# Reviewing a nanobody against a DUF5615 domain-containing protein

This site poses a problem of mixed chemistry. Leucine, phenylalanine and proline side chains lie among acidic residues and exposed backbone, on a surface made of helices and loops. A binder has to cover the nonpolar parts while offering hydrogen-bond partners to the polar groups that it takes away from water.

The target is a DUF5615 domain-containing protein from the Terrabacteria group, and the sequence used may be a single domain of it. The binder is a nanobody (VHH) of 115 residues. All structures here are computed, and every verdict on a mutant comes from a prediction about its interface, with no affinity measured.

Target sequence: MNFLVDENMPRNLAAAIVELGFSAEDVRDIGLRGRPDTEVMEAATKNDAIIITRDRGLADPRGWSEDFTAGAIFVNLPSDTPAKTVNDKVLDLIANRLPESLLGAVTNLEPRRAISRPIRRKSK

Starting nanobody sequence: EVQLVESGGGLVQTGDSLRLSCAASGSLDSYEARAWFRQAPGKQRELVARVARGGGTYYADFAKVRFTISRDTAKQTVYLQMSSLRPEDTAVYYCAVQGQRSSYWGQGTQVTVSS

Here is the predicted structure of the unmutated complex.
């Protein structure tokens, strides 16, 4: 699985995901720091990467281009959650979920649960 | 499509050690990871341990001290060494390999730990 980590996530999260054996990039490391959501979506589409973000708008499938199907993890944790705890919860989610359950879904990561909802788009 | 066959399960006593093996029908080199999962009756399947193609390991909290994942790349075999077994380790243990988009699973091997 490939992941694209948004700039509102802890700086070391992408490296930690790579240590699990996945592919991951941080938007800050690929020249996308402070760039519009459309450019983040273009990068995610190019790499078929699951977006990890605290931004509800970026995690909303209604705003995605038709070409983006990889999915997103919406990190819905309190804003005062320590960076280590944010990382631990994301890593536990990714390590315990099957590719089939994360790909093509929006996963809402809450403090005590994570709920994945498959992306279903009608033809036309 | 790789086939995976687990072996080494059985009935053991609390405190015992057990080594699980997972033999693959072919090369695992193209897969991102190899893993052991377990499922107890009435519970969701959970990760035990994972080893990436590059050799990095990840363990569930309950496994970090007592369990070791390893592999023999020449034999296309993945191992789970379990020590200090407890009744709560009773489960079906599954070998899995993970590609970029899909996982492939063995049939599972039963581990039962009596008190």

Residues are numbered sequentially along each chain, without an antibody numbering scheme.

In the starting model, all three of the nanobody's CDR loops reach the target. Glu32 in CDR1 forms a hydrogen bond with the backbone of target Met1. In CDR2, Arg50 bonds to the backbone of target Leu20 and rests against Phe22, while Tyr58 lies against target Leu20 and Ala95 and bonds to Asp92. In CDR3, Arg101 forms a salt bridge with target Asp48 and touches Leu103, and the backbone of Ser103 bonds to target Glu100. The framework also takes part, with Leu47 against target Asn96 and Trp105 against target Leu98.

Each mutant carries one substitution in the nanobody and is compared with the reference, the best design up to that point. The starting sequence is the first reference.

## Ser102→Arg

With Ser102→Arg, the modelled interaction is about as strong as before. This CDR3 serine only grazes target Pro99 and Glu100. Arginine reaches far enough to lie against Glu100, but it forms no salt bridge despite the complementary charge. The added contact brings no evident benefit, and the reference keeps serine.

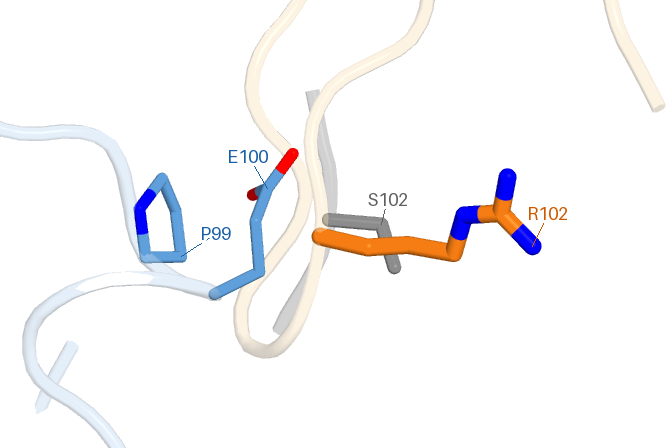
Ser102→Arg beside target Pro99 and Glu100, with the old side chain in gray, the new one in orange and target residues in blue. Here and below, any dashes link polar atoms that lie close in one sampled model; only those that persist from model to model count as bonds in the text.

## Ser103→Asn

Ser103→Asn weakens the modelled interaction. In the reference, the backbone of this CDR3 residue forms a hydrogen bond with target Glu100. The mutant cannot be placed reliably on the target, so its contacts are unknown. Asparagine has the same backbone groups, which suggests that its larger side chain fits poorly where the two chains come this close. Serine stays.

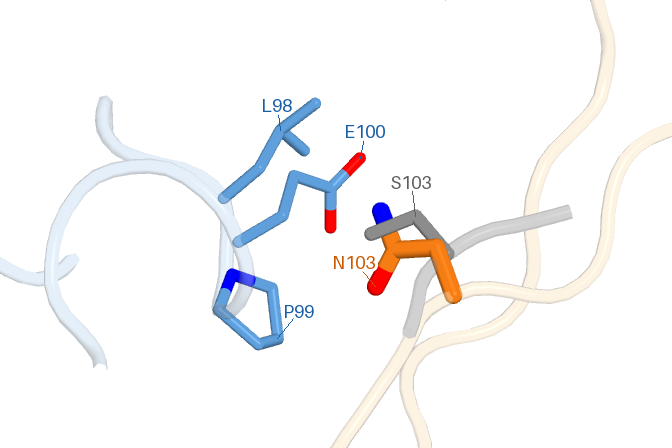
Ser103→Asn with target Leu98, Pro99 and Glu100.

## Ser102→Asn

The modelled interaction is essentially unchanged by Ser102→Asn. Like serine, asparagine makes only glancing contact with target Pro99 and Glu100, and its amide finds no partner on the target. The same exchange that is costly at position 103 is tolerated one residue earlier, probably because this side chain has more room. It is not carried forward.

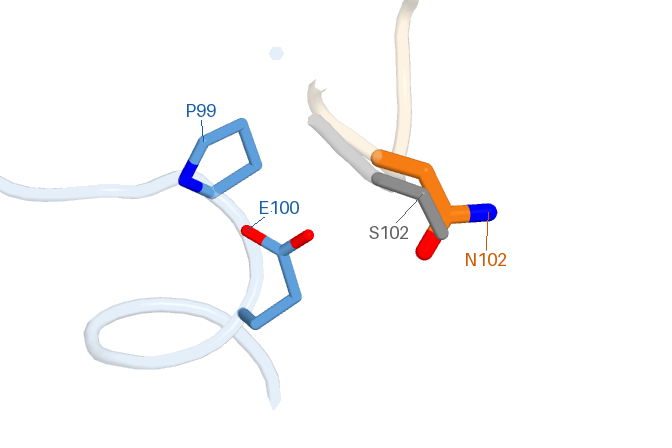
Ser102→Asn near target Pro99 and Glu100.

## Gly56→Lys

Gly56→Lys makes no appreciable difference to the modelled interaction. This CDR2 glycine sits just within reach of Glu19, on a target helix, and lysine is no more engaged. Its amine could pair with the glutamate in principle, but a long, flexible side chain can just as well remain in water. The reference retains glycine.

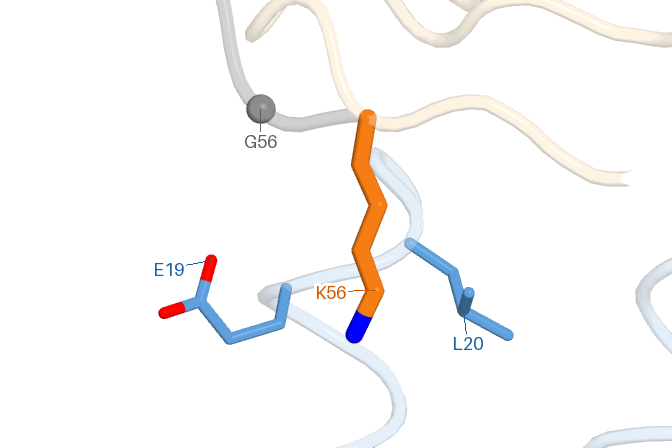
Gly56→Lys alongside target Glu19 and Leu20.

## Ser102→Glu

Ser102→Glu leaves the modelled interaction at about the same strength. Glutamate skims target Pro99 and Glu100 much as serine does. An acid near Glu100 might be expected to repel it, yet neither a positive nor a negative charge has mattered here. The side chain is probably largely exposed to solvent, and the reference is unchanged.

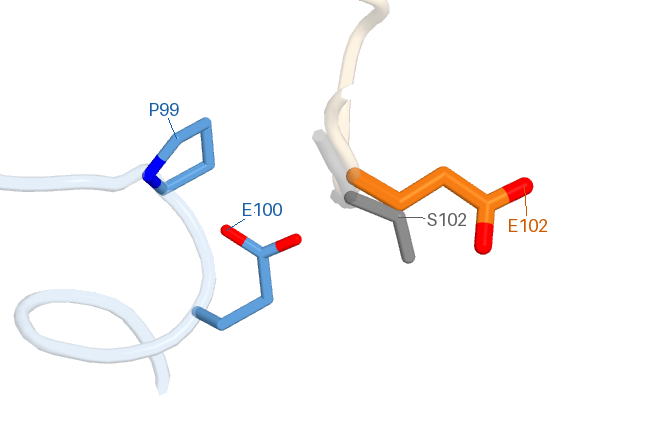
Ser102→Glu next to target Pro99 and Glu100.

## Arg50→Tyr

After Arg50→Tyr, the modelled interaction is far weaker. The CDR2 arginine does two jobs in the reference, forming a hydrogen bond with the backbone of target Leu20 and resting against Phe22. The prediction gives the tyrosine mutant no dependable position on the target. An aromatic ring might seem a good neighbour for phenylalanine, but it probably cannot reproduce arginine's reach and bonding geometry. Arginine is kept.

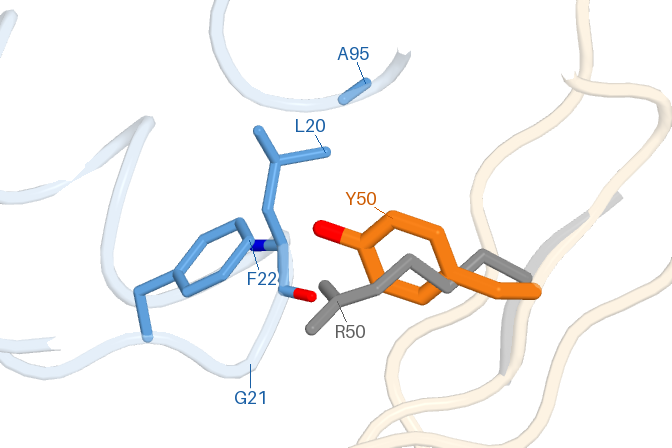
Arg50→Tyr, with the mutant laid onto the reference pose, among target Leu20, Gly21, Phe22 and Ala95.

## Arg101→Glu

The modelled interaction gets weaker with Arg101→Glu. This CDR3 arginine forms a salt bridge with Asp48, in a target loop, and lies against target Leu103. Glutamate cannot pair with an aspartate in that way, and its shorter chain offers less to the leucine. Losing these contacts is the likely cause, although the mutant's placement is too uncertain to confirm it. The substitution is dropped.

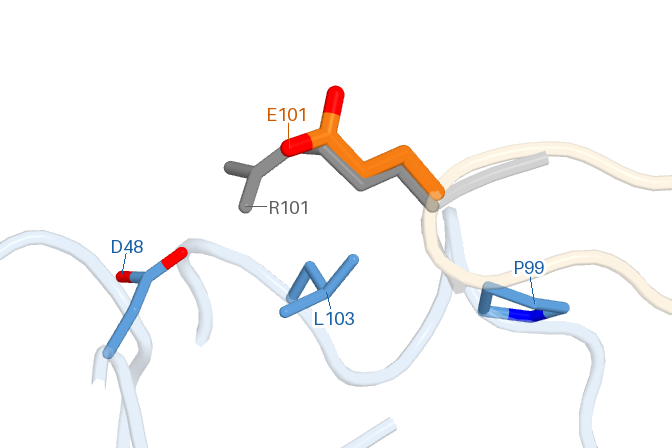
Arg101→Glu with target Asp48, Pro99 and Leu103.

## Gln98→Ile

Gln98→Ile makes the modelled interaction stronger. At this CDR3 position, glutamine only brushes target Pro99, whereas isoleucine sits against it. The proline ring presents a nonpolar surface with no use for an amide, so a branched hydrocarbon is a plausible improvement in both shape and chemistry. This mutant becomes the reference, and Ile98 is carried forward.

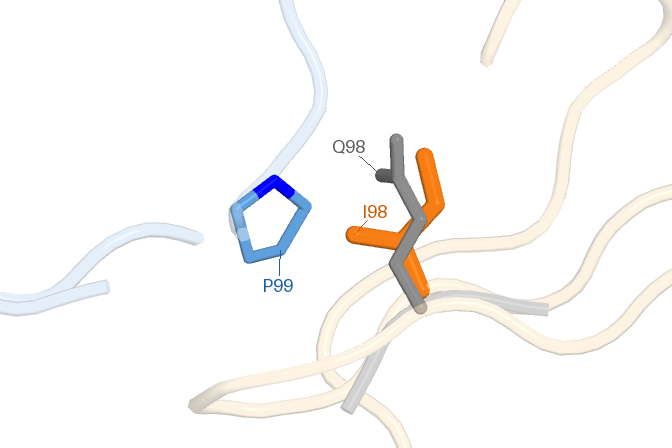
Gln98→Ile beside target Pro99.

## Tyr58→Leu

Tyr58→Leu produces a much weaker modelled interaction. The CDR2 tyrosine spans two helical stretches of the target, touching Leu20 on one and Ala95 on the other, and forms a hydrogen bond with Asp92. Leucine preserves the Leu20 contact but loses the other two. Nonpolar character alone appears insufficient, though the value of the ring cannot be separated from that of the hydroxyl. Tyrosine remains.

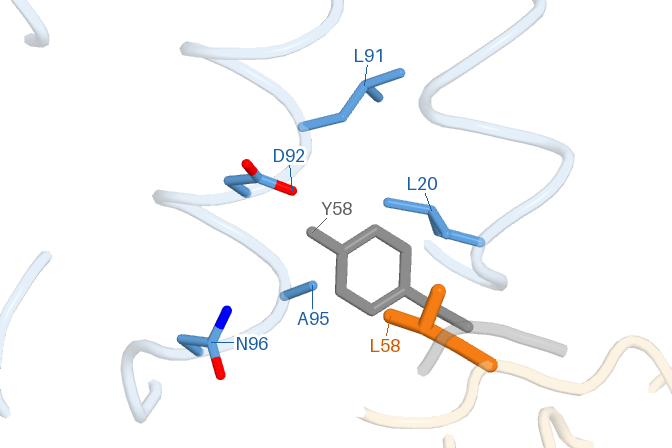
Tyr58→Leu among target Leu20, Leu91, Asp92, Ala95 and Asn96.

## Ser103→Tyr

With Ser103→Tyr, the modelled interaction weakens sharply. In the current reference, the serine bonds to target Glu100 through its side chain as well as its backbone. The tyrosine mutant has no trustworthy docked arrangement. Tyrosine also has a hydroxyl, but holds it much farther out on a bulky ring. Together with the milder loss for asparagine, this suggests a tight space suited to a small residue, and serine is retained.

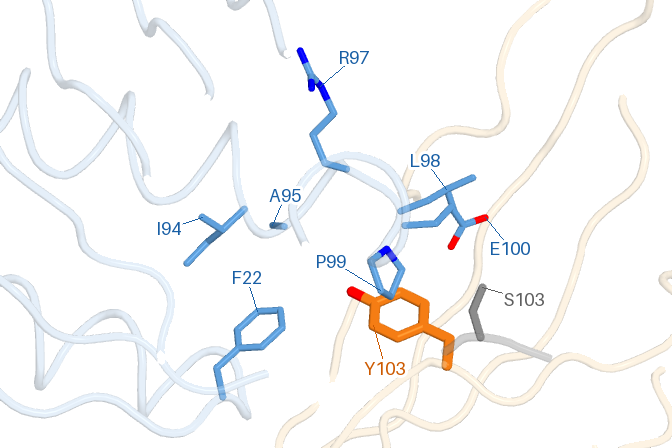
Ser103→Tyr with nearby target residues, including Phe22, Leu98, Pro99 and Glu100.

## Arg101→Phe

Arg101→Phe leaves the modelled interaction far weaker. Phenylalanine could in principle cover target Leu103, but it cannot replace the salt bridge to Asp48, and the prediction does not settle on a credible complex. Since a neutral ring also loses ground, charge repulsion is unlikely to be the whole explanation for the glutamate result. Both mutants point to a need for arginine's long chain and positive tip, so it stays.

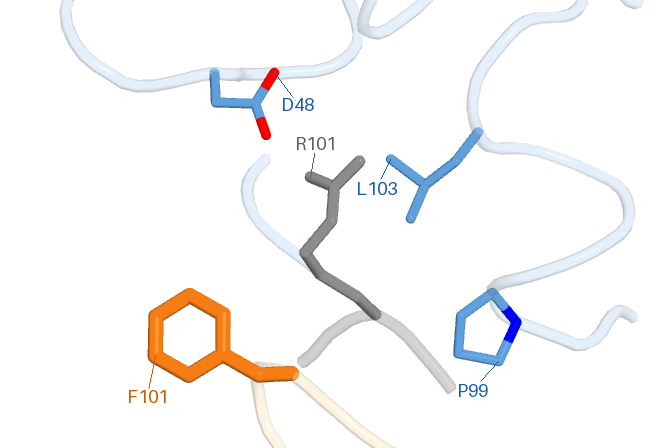
Arg101→Phe, with the mutant laid onto the reference pose, near target Asp48, Pro99 and Leu103.

## Tyr58→Val

The modelled interaction falls steeply with Tyr58→Val. Valine scarcely reaches target Leu20 and Ala95, and the hydrogen bond to Asp92 is gone. The effect spreads to the nanobody framework, where Leu47 loses a contact that it makes with target Ala95 in the reference. As with leucine, a shorter aliphatic residue seems unable to bridge the two helices. The reference keeps Tyr58.

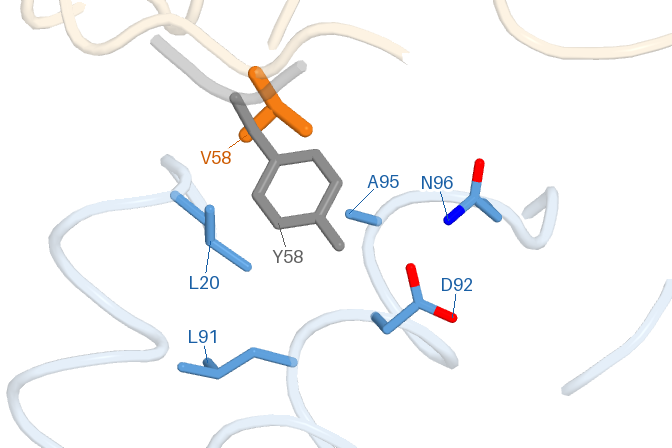
Tyr58→Val facing target Leu20, Leu91, Asp92, Ala95 and Asn96.

## Arg50→Lys

Arg50→Lys greatly weakens the modelled interaction. In the current reference, arginine bonds to the backbone of target Leu20 and lies against both Phe22 and Ala95. Where the lysine mutant would sit is unresolved. Lysine preserves the positive charge, so charge alone is evidently not enough. The likely requirement, which tyrosine also misses, is a flat guanidinium group that donates hydrogen bonds at the end of a long chain. Arg50 is retained.

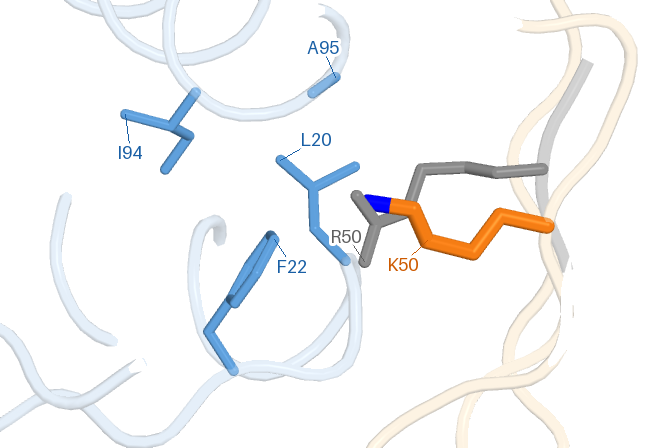
Arg50→Lys with target Leu20, Phe22, Ile94 and Ala95.

## Gly56→Thr

The modelled interaction gets stronger with Gly56→Thr. Where glycine hardly meets the target, threonine forms a hydrogen bond with the backbone of Glu19. This offers an explanation for the earlier indifference to lysine: the useful partner seems to be the nearby main chain, which a short side chain with a hydroxyl is well placed to reach. The new reference carries both Thr56 and Ile98.

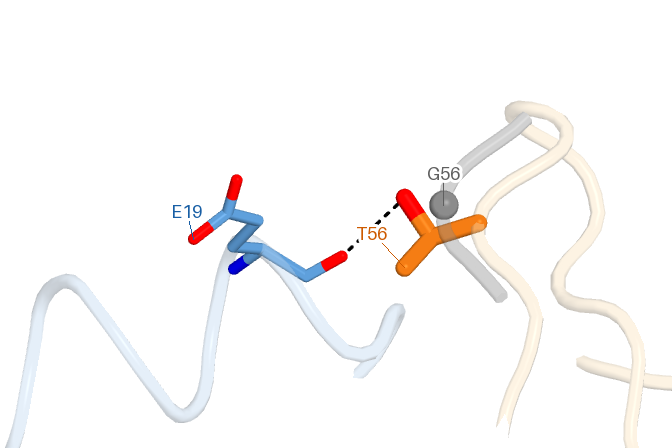
Gly56→Thr beside target Glu19.

## Ser102→Arg with Thr56 and Ile98 present

In this background, Ser102→Arg has no clear effect on the modelled interaction. Arginine, like the serine it replaces, stays at the fringe of target Pro99 and Glu100. The closer contact with Glu100 seen in the earlier arginine mutant does not recur, which supports the view that it contributed little. Serine is kept.

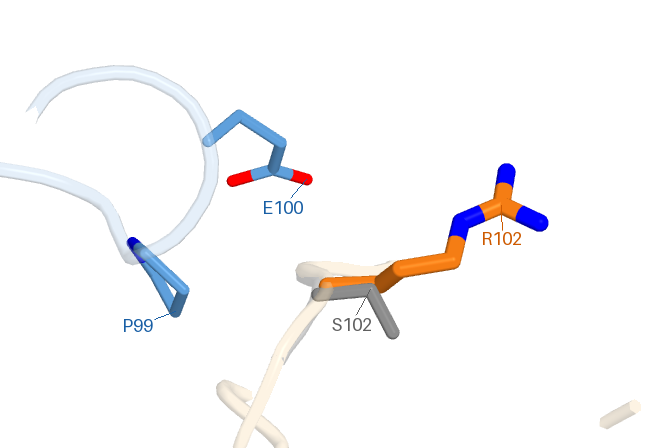
Ser102→Arg in the Thr56 and Ile98 background, near target Pro99 and Glu100.

## Gln100→Leu

Gln100→Leu gives a weaker modelled interaction. This CDR3 glutamine is in light contact with target Met1, Asn2, Pro99 and Leu103. Leucine settles against Met1, but the nanobody's Ile98 loses a contact that it has with target Leu98 in the reference. One reading is that the new contact shifts the loop at the expense of a more useful one. Glutamine stays.

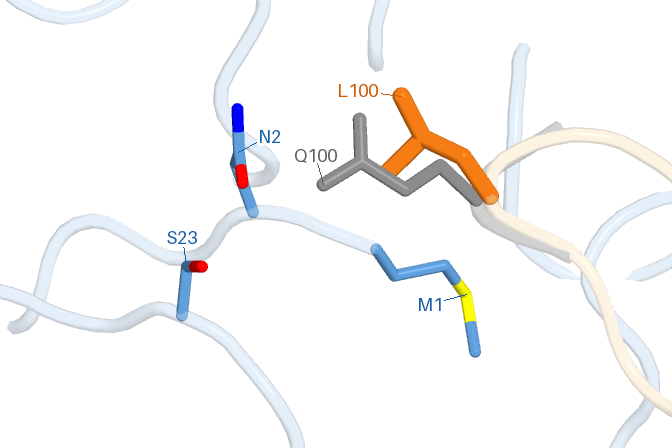
Gln100→Leu with target Met1, Asn2 and Ser23.

## Gly99→Ser

Gly99→Ser strengthens the modelled interaction. Local contacts do not explain the gain, since both residues at this CDR3 position only graze target Pro99. The new contact is in CDR2, where Thr56 now rests against target Leu20. Serine allows fewer backbone conformations than glycine and may steady the loop or adjust how the nanobody sits, but this is conjecture. The mutant becomes the reference.

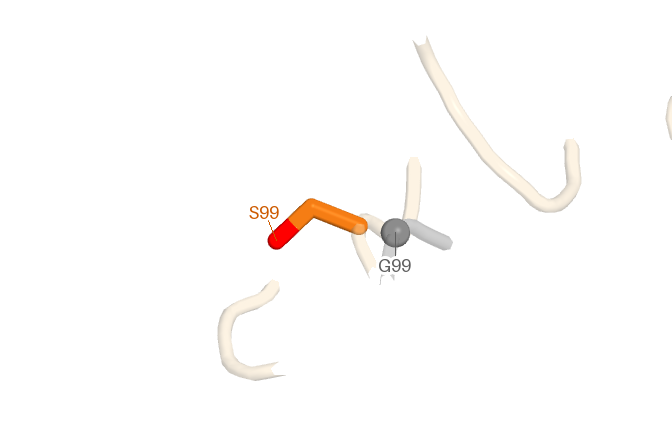
Gly99→Ser, with no target residue close enough to be drawn.

## The resulting design

The best design combines Gly56→Thr + Gln98→Ile + Gly99→Ser. Its modelled interaction is far stronger than that of the starting nanobody, although the predicted interface is only moderately confident.

Final nanobody sequence: EVQLVESGGGLVQTGDSLRLSCAASGSLDSYEARAWFRQAPGKQRELVARVARGGTTYYADFAKVRFTISRDTAKQTVYLQMSSLRPEDTAVYYCAVISQRSSYWGQGTQVTVSS

In this model, Thr56 engages target Glu19 and Leu20, and Ile98 covers target Leu98 and Pro99. Tyr58 forms hydrogen bonds with target Asp92 and Asn96 and lies against both, as well as Ala95. Framework Phe37 joins Trp105 against target Leu98.

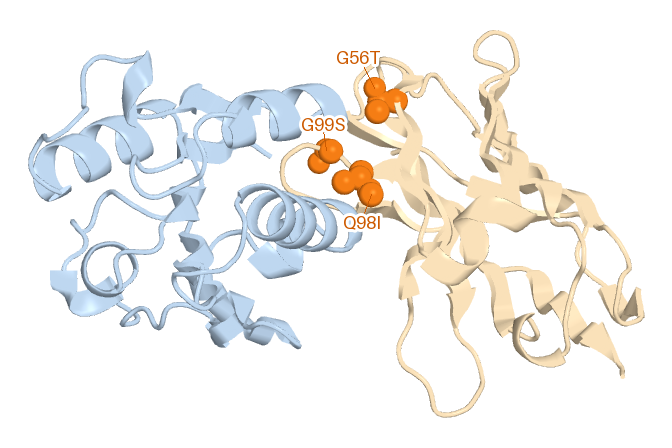
The final complex, with the target in pale blue, the nanobody in pale orange and the side chains that differ from the start as orange spheres.

## What this target wants from a binder

The predictions favor keeping four nanobody residues that appear to carry the interface: Arg50 at the target's Leu20 backbone and Phe22, Tyr58 at Asp92 and Ala95, Arg101 at Asp48 and Leu103, and the small Ser103 at Glu100. Glu32, Phe37, Leu47 and Trp105 also make contacts, but their importance is untested.

Around this core, the predictions favor a branched nonpolar residue at position 98 for target Leu98 and Pro99, and a short hydrogen-bonding residue at position 56 for the Glu19 backbone. Serine is preferred to glycine at position 99, for reasons that remain uncertain. Position 102 accepts positive, negative and neutral polar side chains without predicted gain.

The substitutions to avoid, on these predictions, are larger residues at 103, shorter aliphatic ones at 58, leucine at 100, and replacement of either interface arginine, even by lysine at 50. A charge placed merely near one of the target's glutamates brings no predicted benefit. The models favor side chains whose length and shape deliver the appropriate group to a specific partner while leaving neighbouring contacts intact.